# Design review of a minibinder against a bacterial DUF218 domain-containing protein

Target, the DUF218 domain-containing protein: MRKFATIGAATLLALSIPMTAHAFDQGNTSRIKTLVDTGMQYYWSGGDVKKAEAEIFKGITLHGRYDVVEKAFAEASTLAPERLDFRFAVASSQILQKNLSGARATYQDILAKNPASFDAQAWLAALARIEGQADEAALTDQALAALDRERAEAYRQRFARAEAIMAERPNMDVPTVPGRVMIVTLGYALAKDGTAEKPLLDRLDVALKAANANPTARVMVTGGQPQAGLTEGDVMTKWLVEKGVDRDRILIEDKSKDTVGNVLNVANLLKRHTADAVILVTSSSHMRRARTLLEDAFRQYGISAPILPVVALDAPSVEEAAKVSKDERMVIYRDLMRVSGLWAYPGIQQ

Starting binder: MEELEKRLFKNYEKIADNADARIEFLKELKEAYKDNEKALKIINEALEEYKKKIEEVKKIAGGNPELQRRKIKKAYYESGLDLFDLFEALAEVE

Predicted starting complex, target first:
């Protein structure tokens, strides 16, 4: 419902109540702003913005003080209990701390206050799946469909695809693919001196094999956070050119700060740089997450090209690489919800 | 005023995630402040910035409603005009 049919402005407009007398107390407003700013700083940096900029480029946000973020938004919620976005931020920080039972309780509290919350209900559906609770997943899916049948089906499909992808064995074999092929190679944080570390070099070796097996394919390299004046994309491009890949075959996606950003930006570029198939190259420990997110981004951007995964193996065997931990399962669902747009403070803000 | 603020709190997702709902909320806020020229300037600037951002979002989304909803939610936070920050600014010019 895009408009509120029950807007009763006449009675409200007749009341000349000071703006600060109720929920809009200027003292509370100032405290709330401080708490939100604190939560945002600690999400990125543990209180050091320059440190966060350096450490975010190492791939994940595990360096944030998520306990401080939770406390800041919990206090803000106490001061403004009607601000359910603060409760969503509490739940997000609980997920980052791997406190799934806390997050579930927070989403249930949101639903008690707003039974029509699609976002909270969708998170309960994701949490049920993370924890392998098939009966609860079915109940939360029914509740979600009652709120919005079409959106609920889209979430059911994205969850089913995530499960199917997690069940697949890693593929190391580079295909030869007819038609227009885009090889997408995901970056890895550079060393402090701007050099490529072993995980990135292993991905580049696979990307090179794919580029040689598909000589008309273009190669998209990702990663844009600089180290020593160089981005991941710059380093990857130089390496591929030195190995004989023509520069005019290489596209650089250099705005990405994390895997969620990578997949959304890749999908957006593929609207203009169309392909009949995409060969996705990353480390085996990263592929399930990257492919799950990229496939969902393709659906959002209307890209029908199949995604053909090829891993740089980073485990002792394919059998070990095929194992999906509880933590990986949680991270895949977390980031799938992020790429779908269901992530509250601080993960939405810049 | 107070009722508009309570409506925002109760219906945050619907207002933040829907371009038409946010624009309508801002127009209702204009009416509540119709006799305050400083407040109207603040509200009009918020409304115009949001409309500009929403036009950009619609071009990117290309008619996909899920992508549009995602980008509208992002635009809400990127506009620099969080609706609660707007209420704070309005309190300063009463």
């Amino acid at each position: 419902m895009r408009k509120f049919a029950t807007i009763g402005a006449a009675t409200l407009l007749a009341l000349s109540i000071p703006m600060t007398a109720h929920a809009f107390d200027q003292g509370n407003t100032s405290r709330i702003k401080t708490l939100v700013d604190t939560g945002m700083q600690y999400y990125w940096s543990g209180g050091d913005v320059k440190k966060a900029e350096a450490e975010i480029f190492k791939g994940i946000t595990l360096h944030g003080r998520y306990d401080v973020v939770e406390k800041a938004f919990a206090e803000a919620s106490t001061l403004a209990p009607e601000r359910l976005d603060f409760r969503f931020a509490v739940a997000s920080s609980q997920i980052l701390q791997k406190n799934l039972s806390g997050a579930r309780a927070t989403y249930q509290d949101i639903l008690a206050k707003n039974p029509a919350s699609f976002d909270a209900q969708a998170w309960l559906a994701a949490l049920a799946r993370i924890e392998g609770q098939a009966d609860e997943a079915a109940l939360t899916d029914q509740a979600l469909a009652a709120l919005d049948r079409e959106r609920a089906e889209a979430y059911r499909q994205r969850f089913a695809r995530a499960e199917a992808i997690m069940a697949e064995r890693p593929n190391m074999d580079v295909p030869t693919v007819p038609g227009r092929v885009m090889i997408v190679t995901l970056g890895y944080a550079l060393a402090k001196d701007g050099t490529a570390e072993k995980p990135l070099l292993d991905r580049l070796d696979v990307a090179l094999k794919a580029a040689n097996a598909n000589p008309t394919a273009r190669v998209m390299v990702t990663g844009g956070q600089p180290q020593a004046g160089l981005t991941e994309g710059d380093v990857m491009t130089k390496w591929l050119v030195e190995k004989g890949v023509d520069r005019d075959r290489i596209l650089i996606e250099d705005k990405s700060k994390d895997t969620v950003g990578n997949v959304l930006n890749v999908a957006n570029l593929l609207k203009r740089h169309t392909a009949d198939a995409v060969i996705l190259v990353t480390s085996s420990s990263h592929m399930r997450r990257a492919r799950t997110l990229l496939e969902d981004a393709f659906r959002q951007y209307g890209i029908s090209a199949p995604i053909l995964p090829v891993v740089a193996l980073d485990a002792p065997s394919v059998e070990e690489a095929a194992k999906v931990s509880k933590d990986e399962r949680m991270v895949i669902y977390r980031d799938l919800m992020r790429v779908s747009g269901l992530w509250a403070y601080p993960g939405i803000q810049q | 005023m107070e009722e508009l603020e309570k409506r925002l709190f109760k219906n945050y997702e619907k207002i933040a995630d829907n371009a038409d709902a946010r624009i309508e909320f801002l127009k209702e806020l204009k009416e509540a402040y119709k006799d305050n020229e400083k407040a109207l300037k603040i509200i009009n600037e918020a409304l115009e910035e949001y409309k500009k951002k929403i036009e950009e979002v619609k071009k990117i989304a290309g008619g996909n409603p899920e992508l549009q909803r995602r980008k509208i939610k992002k635009a809400y936070y990127e506009s620099g005009l969080d609706l609660f920050d707007l209420f704070e600014a309005l309190a300063e010019v009463e």

All structures and binding effects described here were computed, and only experiments could confirm them.

Mutant 1. D17A and K73Y together made predicted binding much weaker than for the starting design, which remained the baseline. The binder's K73, in helix 4, had formed a salt bridge with target D119 and rested against target I348. The binder's D17, in helix 1, had sat close to the same negatively charged D119. The mutant could not be placed reliably on the target. Alanine should have eased any repulsion at position 17, so the loss of the positive charge at 73 was the likelier cause, although the two changes were not separated.

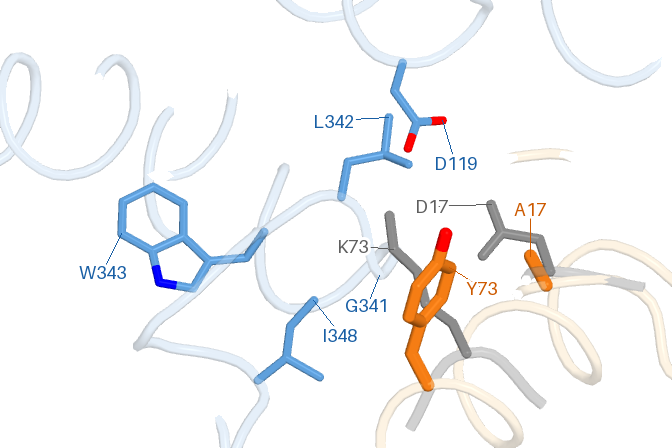
K73Y and D17A laid onto the earlier design's pose near target D119, L342 and I348, with old side chains in gray, new ones in orange and target residues in blue. The close-ups each come from a single predicted structure, whose polar contacts are dashed; only those that persist from model to model count as bonds in the text.

Mutant 2. K73H alone ranked far lower than the baseline. Its position on the target was again uncertain. Histidine is shorter than lysine and mostly uncharged at neutral pH, so it was probably a poor partner for target D119. This single change suggested that position 73 needed a long, positively charged side chain.

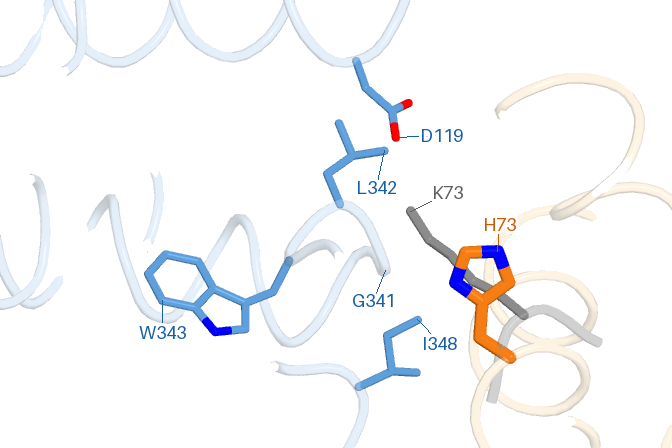
K73H beside target D119, G341, L342, W343 and I348.

Mutant 3. With Y77F, predicted binding was reduced. The binder's Y77, in helix 4, had lain against target Y345 and I348. Phenylalanine kept only the I348 contact, and the binder shifted on the target. The two side chains differ by one hydroxyl group, which may have helped the ring sit against Y345, although no hydrogen bond had been identified for it. Tyrosine was retained.

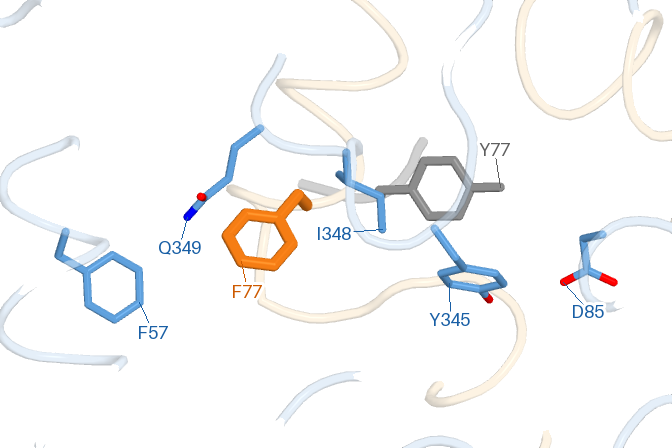
Y77F with target Y345, I348 and Q349.

Mutant 4. Combining R69F and F84Y brought a large predicted loss. The binder's R69, in helix 4, had touched target R151 despite their shared positive charge, and its F84, in helix 5, had leaned on target R83. No dependable model of the new complex emerged. Arginines can stack through their flat ends, so R69 may have been more useful than its charge implied. The extra hydroxyl at 84 could also have crowded the interface, and this pairing could not distinguish the two explanations.

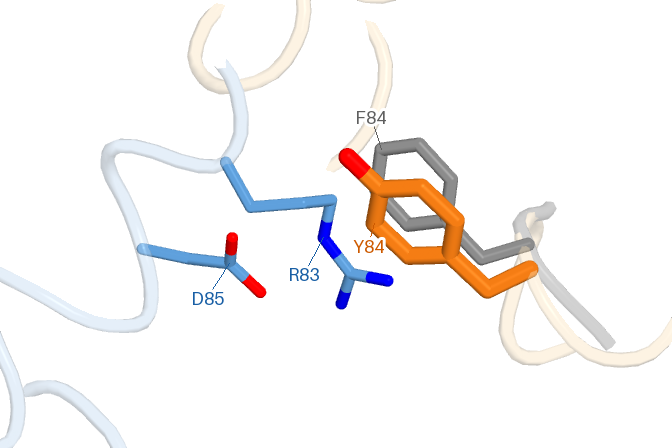
F84Y laid onto the earlier design's pose, next to target R83 and D85.

Mutant 5. E2D, K14R and E28F, made together, ranked lower than the baseline. Positions 2 and 14 lay in the binder's helix 1 and position 28 in helix 2, and none held a stable contact with the target before or after. The binder nevertheless moved, and its Y12 picked up a contact with target R83. The contacts did not explain the loss, and the changes were dropped.

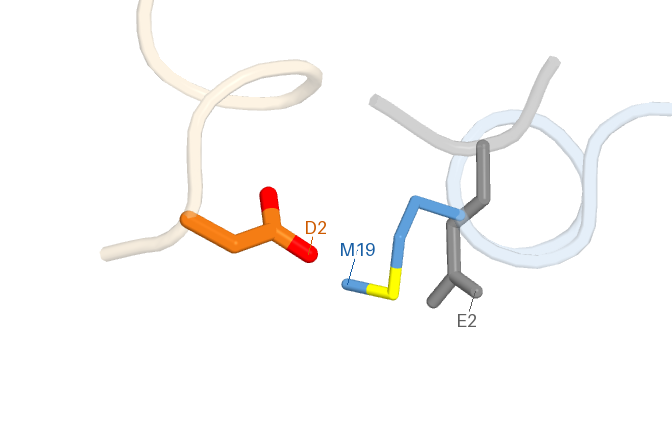
E2D and target M19, with the old binder laid onto the new pose.

Mutant 6. Predicted binding was weaker with E24V and E28M. Neither glutamate, both in the binder's helix 2, had consistently touched the target, yet the mutant's binding mode was left unresolved. Swapping two charged residues for hydrophobic ones may have disturbed the helix or created a competing sticky patch, but the contacts offered no evidence for either.

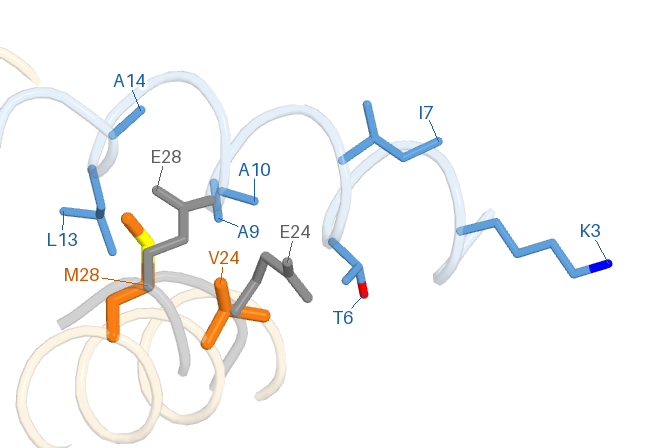
E24V and E28M with target T6, I7, A10 and L13.

Mutant 7. Y12K gave a predicted loss. The binder's Y12, in helix 1, had rested against target D85, and with lysine the model no longer settled on a clear arrangement. A positive charge beside an aspartate might have looked attractive, but the broad tyrosine ring was probably supplying a fit that a thin, flexible chain could not. The starting design was still the baseline.

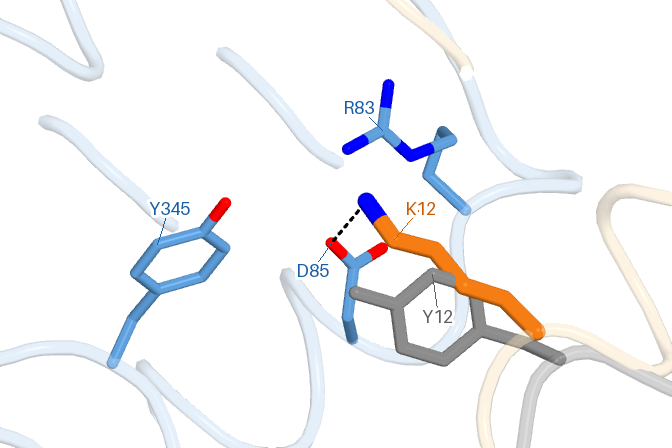
Y12K near target R83, D85 and Y345.

Mutant 8. With F84T, predicted binding was stronger, and this mutant became the baseline. Phenylalanine in the binder's helix 5 had simply lain against target R83. Threonine made a hydrogen bond to that loop residue and also contacted I32 and K33 on a target helix. The binder shifted, bringing its E88 against target K33 and its A91 against target Q26. The smaller side chain probably let helix 5 settle along the target helix, while offering both a hydroxyl for the arginine and a methyl group for nonpolar contact.

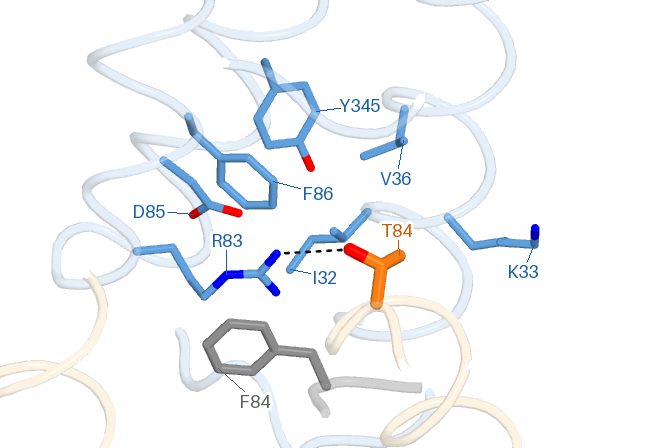
F84T among target I32, K33, V36, R83 and F86.

Mutant 9. T84S ranked lower than the new baseline. Serine held none of threonine's contacts with target I32, K33 and R83 in a stable way. Elsewhere, the binder's E5 lost target F24, while its K74 gained target I348. Serine keeps the hydroxyl but lacks the methyl group, so small size and polarity were evidently not enough. Threonine's branch probably filled space near I32 and held the hydroxyl in position, and T84 was kept.

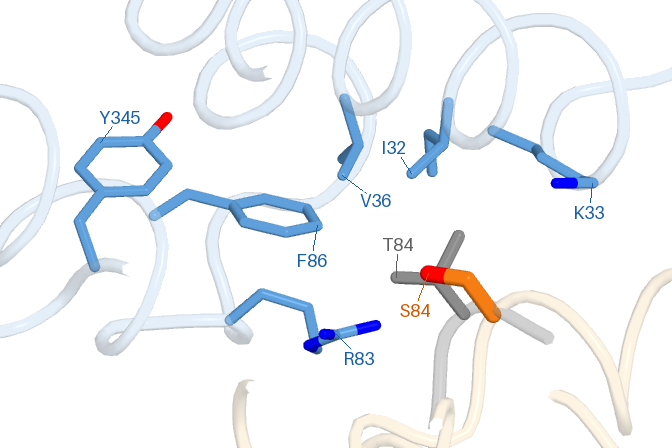
T84S with target I32, K33, V36 and R83.

Mutant 10. The combination of I60Q, R69Y and E78Y sharply reduced predicted binding. In the baseline, the binder's I60, in helix 3, had hydrogen-bonded through its backbone to target K271. In helix 4, R69 had lain against target R151 and E78 had only grazed target Q349. The mutant had no trustworthy placement. As in mutant 4, an aromatic residue at 69 accompanied a large loss, which cast suspicion on that swap without isolating it.

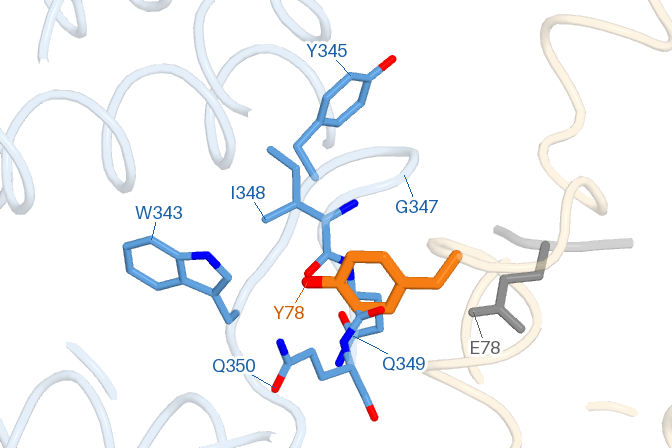
E78Y laid onto the earlier design's pose, near target W343, I348, Q349 and Q350.

Mutant 11. K73L with D85Q made predicted binding far weaker. Both binder residues had formed salt bridges, K73 in helix 4 with target D119 and D85 in helix 5 with target K33. Neither neutral replacement could supply such a charge pair, and the modelled complex became unreliable. The result agreed with the earlier losses at position 73, so it could not show how much the binder's D85 mattered on its own.

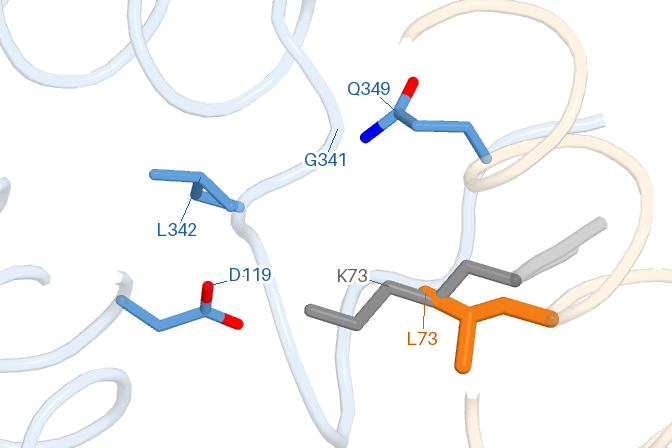
K73L beside target D119, G341, L342 and Q349.

Mutant 12. F9Y left predicted binding essentially unchanged. The binder's F9, in helix 1, had lain across the target loop residues E82 and R83. Tyrosine kept only E82, but the binder shifted and its L83 came into contact with target R83. The added hydroxyl seemed to be tolerated beside this charged loop without offering an advantage, and the baseline kept phenylalanine.

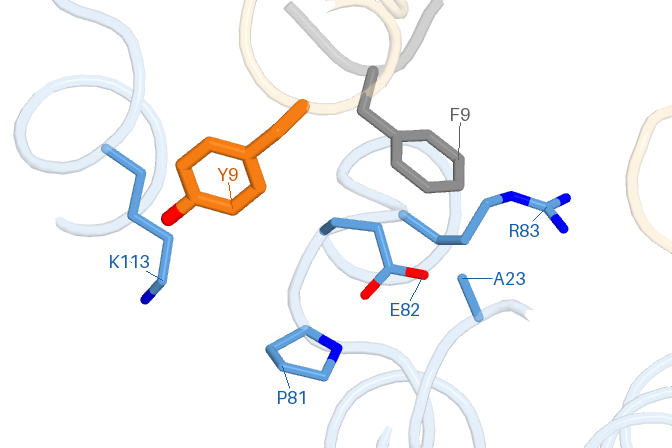
F9Y near target P81, E82 and R83.

Mutant 13. E13D and D82T ranked about level with the baseline. The binder's E13, in helix 1, had touched target F88, S117 and D119, with hydrogen bonds to S117 and the backbone of F118. The shorter aspartate only brushed F88 and S117. Binder position 82, in a loop, made no lasting contact with either side chain. The binder's K71 gained target Q350, and its F9 lost target R83. Withdrawing a negative charge from target D119 may have offset the lost hydrogen bonds, or those bonds may have contributed little. Neither change was adopted.

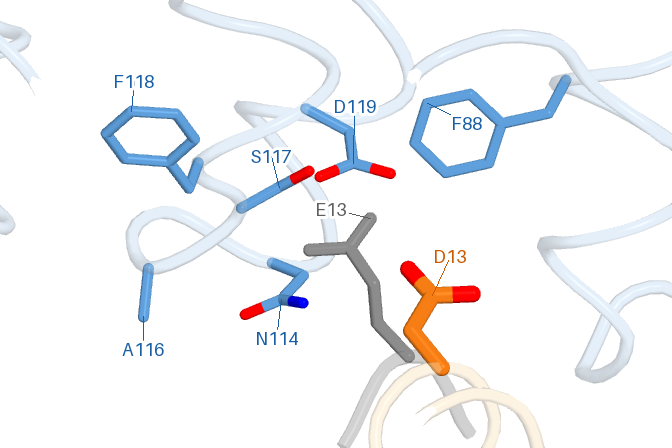
E13D with target F88, S117, F118 and D119.

Mutant 14. I60E together with N64K improved predicted binding, and both were carried forward into the baseline. Position 60, at the end of the binder's helix 3, kept its backbone hydrogen bond to target K271. In the following loop, N64 had hydrogen-bonded to the backbone of target Q300, whereas lysine lay against target Y301. The binder's K74 also gained a contact with target I348 and a hydrogen bond to the backbone of Q350. Lysine's long chain may have suited the tyrosine ring, and glutamate may have benefited from the nearby positive K271, though no salt bridge appeared. The credit belonged to the pair.

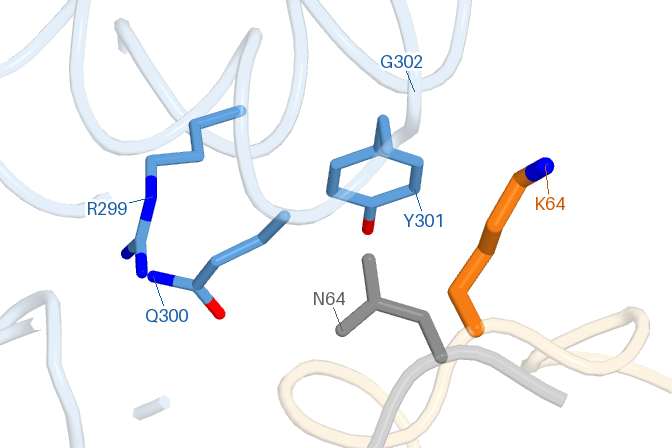
N64K beside target R299, Q300, Y301 and G302.

Mutant 15. R22A, K73R and L83P produced a predicted gain, and all three entered the baseline. The binder's R73 preserved the salt bridge with target D119, consistent with a need for a long, positive side chain there. At the start of helix 5, L83 had lacked a stable contact, while proline rested against target R83. Proline is often well tolerated in the first turn of a helix and may have stiffened this one. Position 22, in helix 2, had no steady partner on the target either way. The binder's K74 traded its contacts with target I348 and Q350 for one with Q349. Which change drove the gain remained open.

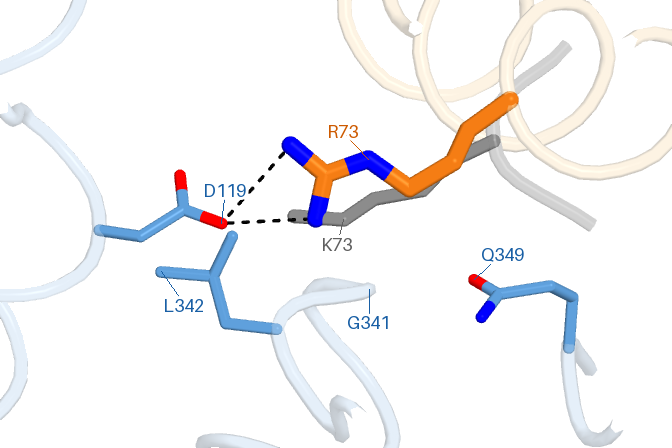
K73R with target D119, G341, L342 and Q349.

Mutant 16. F9Y with K38E made no appreciable difference to predicted binding. This time the binder's Y9 kept both of phenylalanine's contacts, with target E82 and R83, and its Y77 gained one with target G347. Position 38, in the binder's helix 3, had no regular target contact with either charge. As in mutant 12, the two aromatic rings appeared interchangeable at position 9, and the baseline was left as it was.

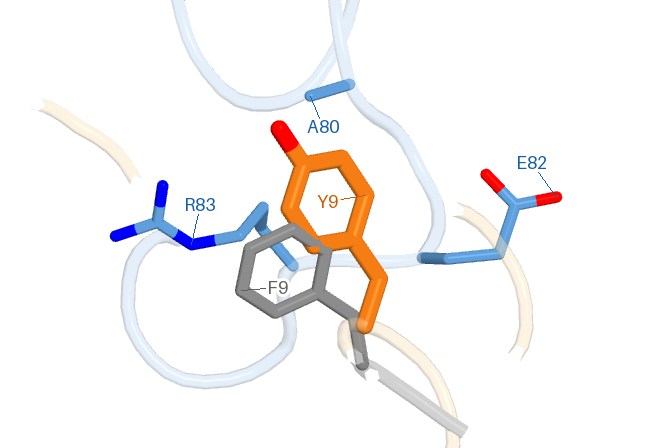
F9Y next to target A80, E82 and R83.

The best design was mutant 15, which carried R22A, I60E, N64K, K73R, L83P and F84T. It ranked far higher than the starting design, and its interface was modelled with confidence.

Final binder: MEELEKRLFKNYEKIADNADAAIEFLKELKEAYKDNEKALKIINEALEEYKKKIEEVKKEAGGKPELQRRKIRKAYYESGLDPTDLFEALAEVE

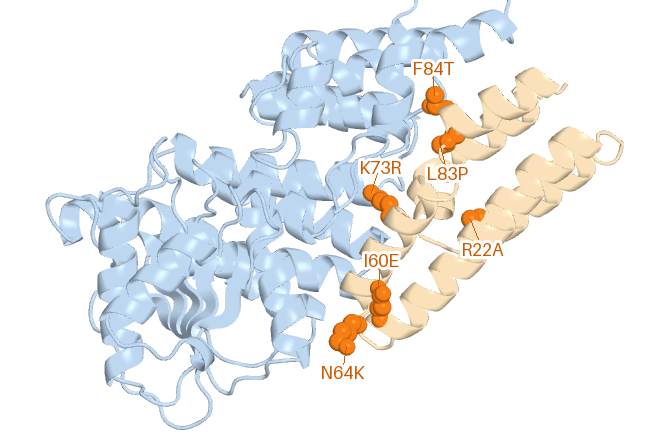
The whole final complex, with the target in pale blue, the binder in pale orange and the side chains that differ from the start as orange spheres.

The predictions most clearly favored a long, positive side chain at binder position 73, paired with target D119, and threonine at 84, which hydrogen-bonded to target R83 and touched target K33 and V36 in the final model. They preferred tyrosine to lysine at binder position 12, against target D85 and F88, and to phenylalanine at 77. Either phenylalanine or tyrosine served at 9, over the target's E82 and R83. Binder E60 with K64, and P83 with R73 and A22, were favored only as groups.

Other binder residues carried much of the final interface without being tested alone. E66 formed salt bridges with target R158 and R299, and the binder's D85 formed one with target K33. L67 lay against target Q300 and Y301, while R70 hydrogen-bonded to target Q300 and the backbones of R338, V339 and Q350. Keeping these side chains would be the cautious choice.

The predictions argued against an uncharged residue at binder position 73, and against serine or a large ring at 84. Less conclusively, since other changes came along, they also disfavored aromatic residues in place of R69 and hydrophobic residues in place of the helix 2 glutamates E24 and E28.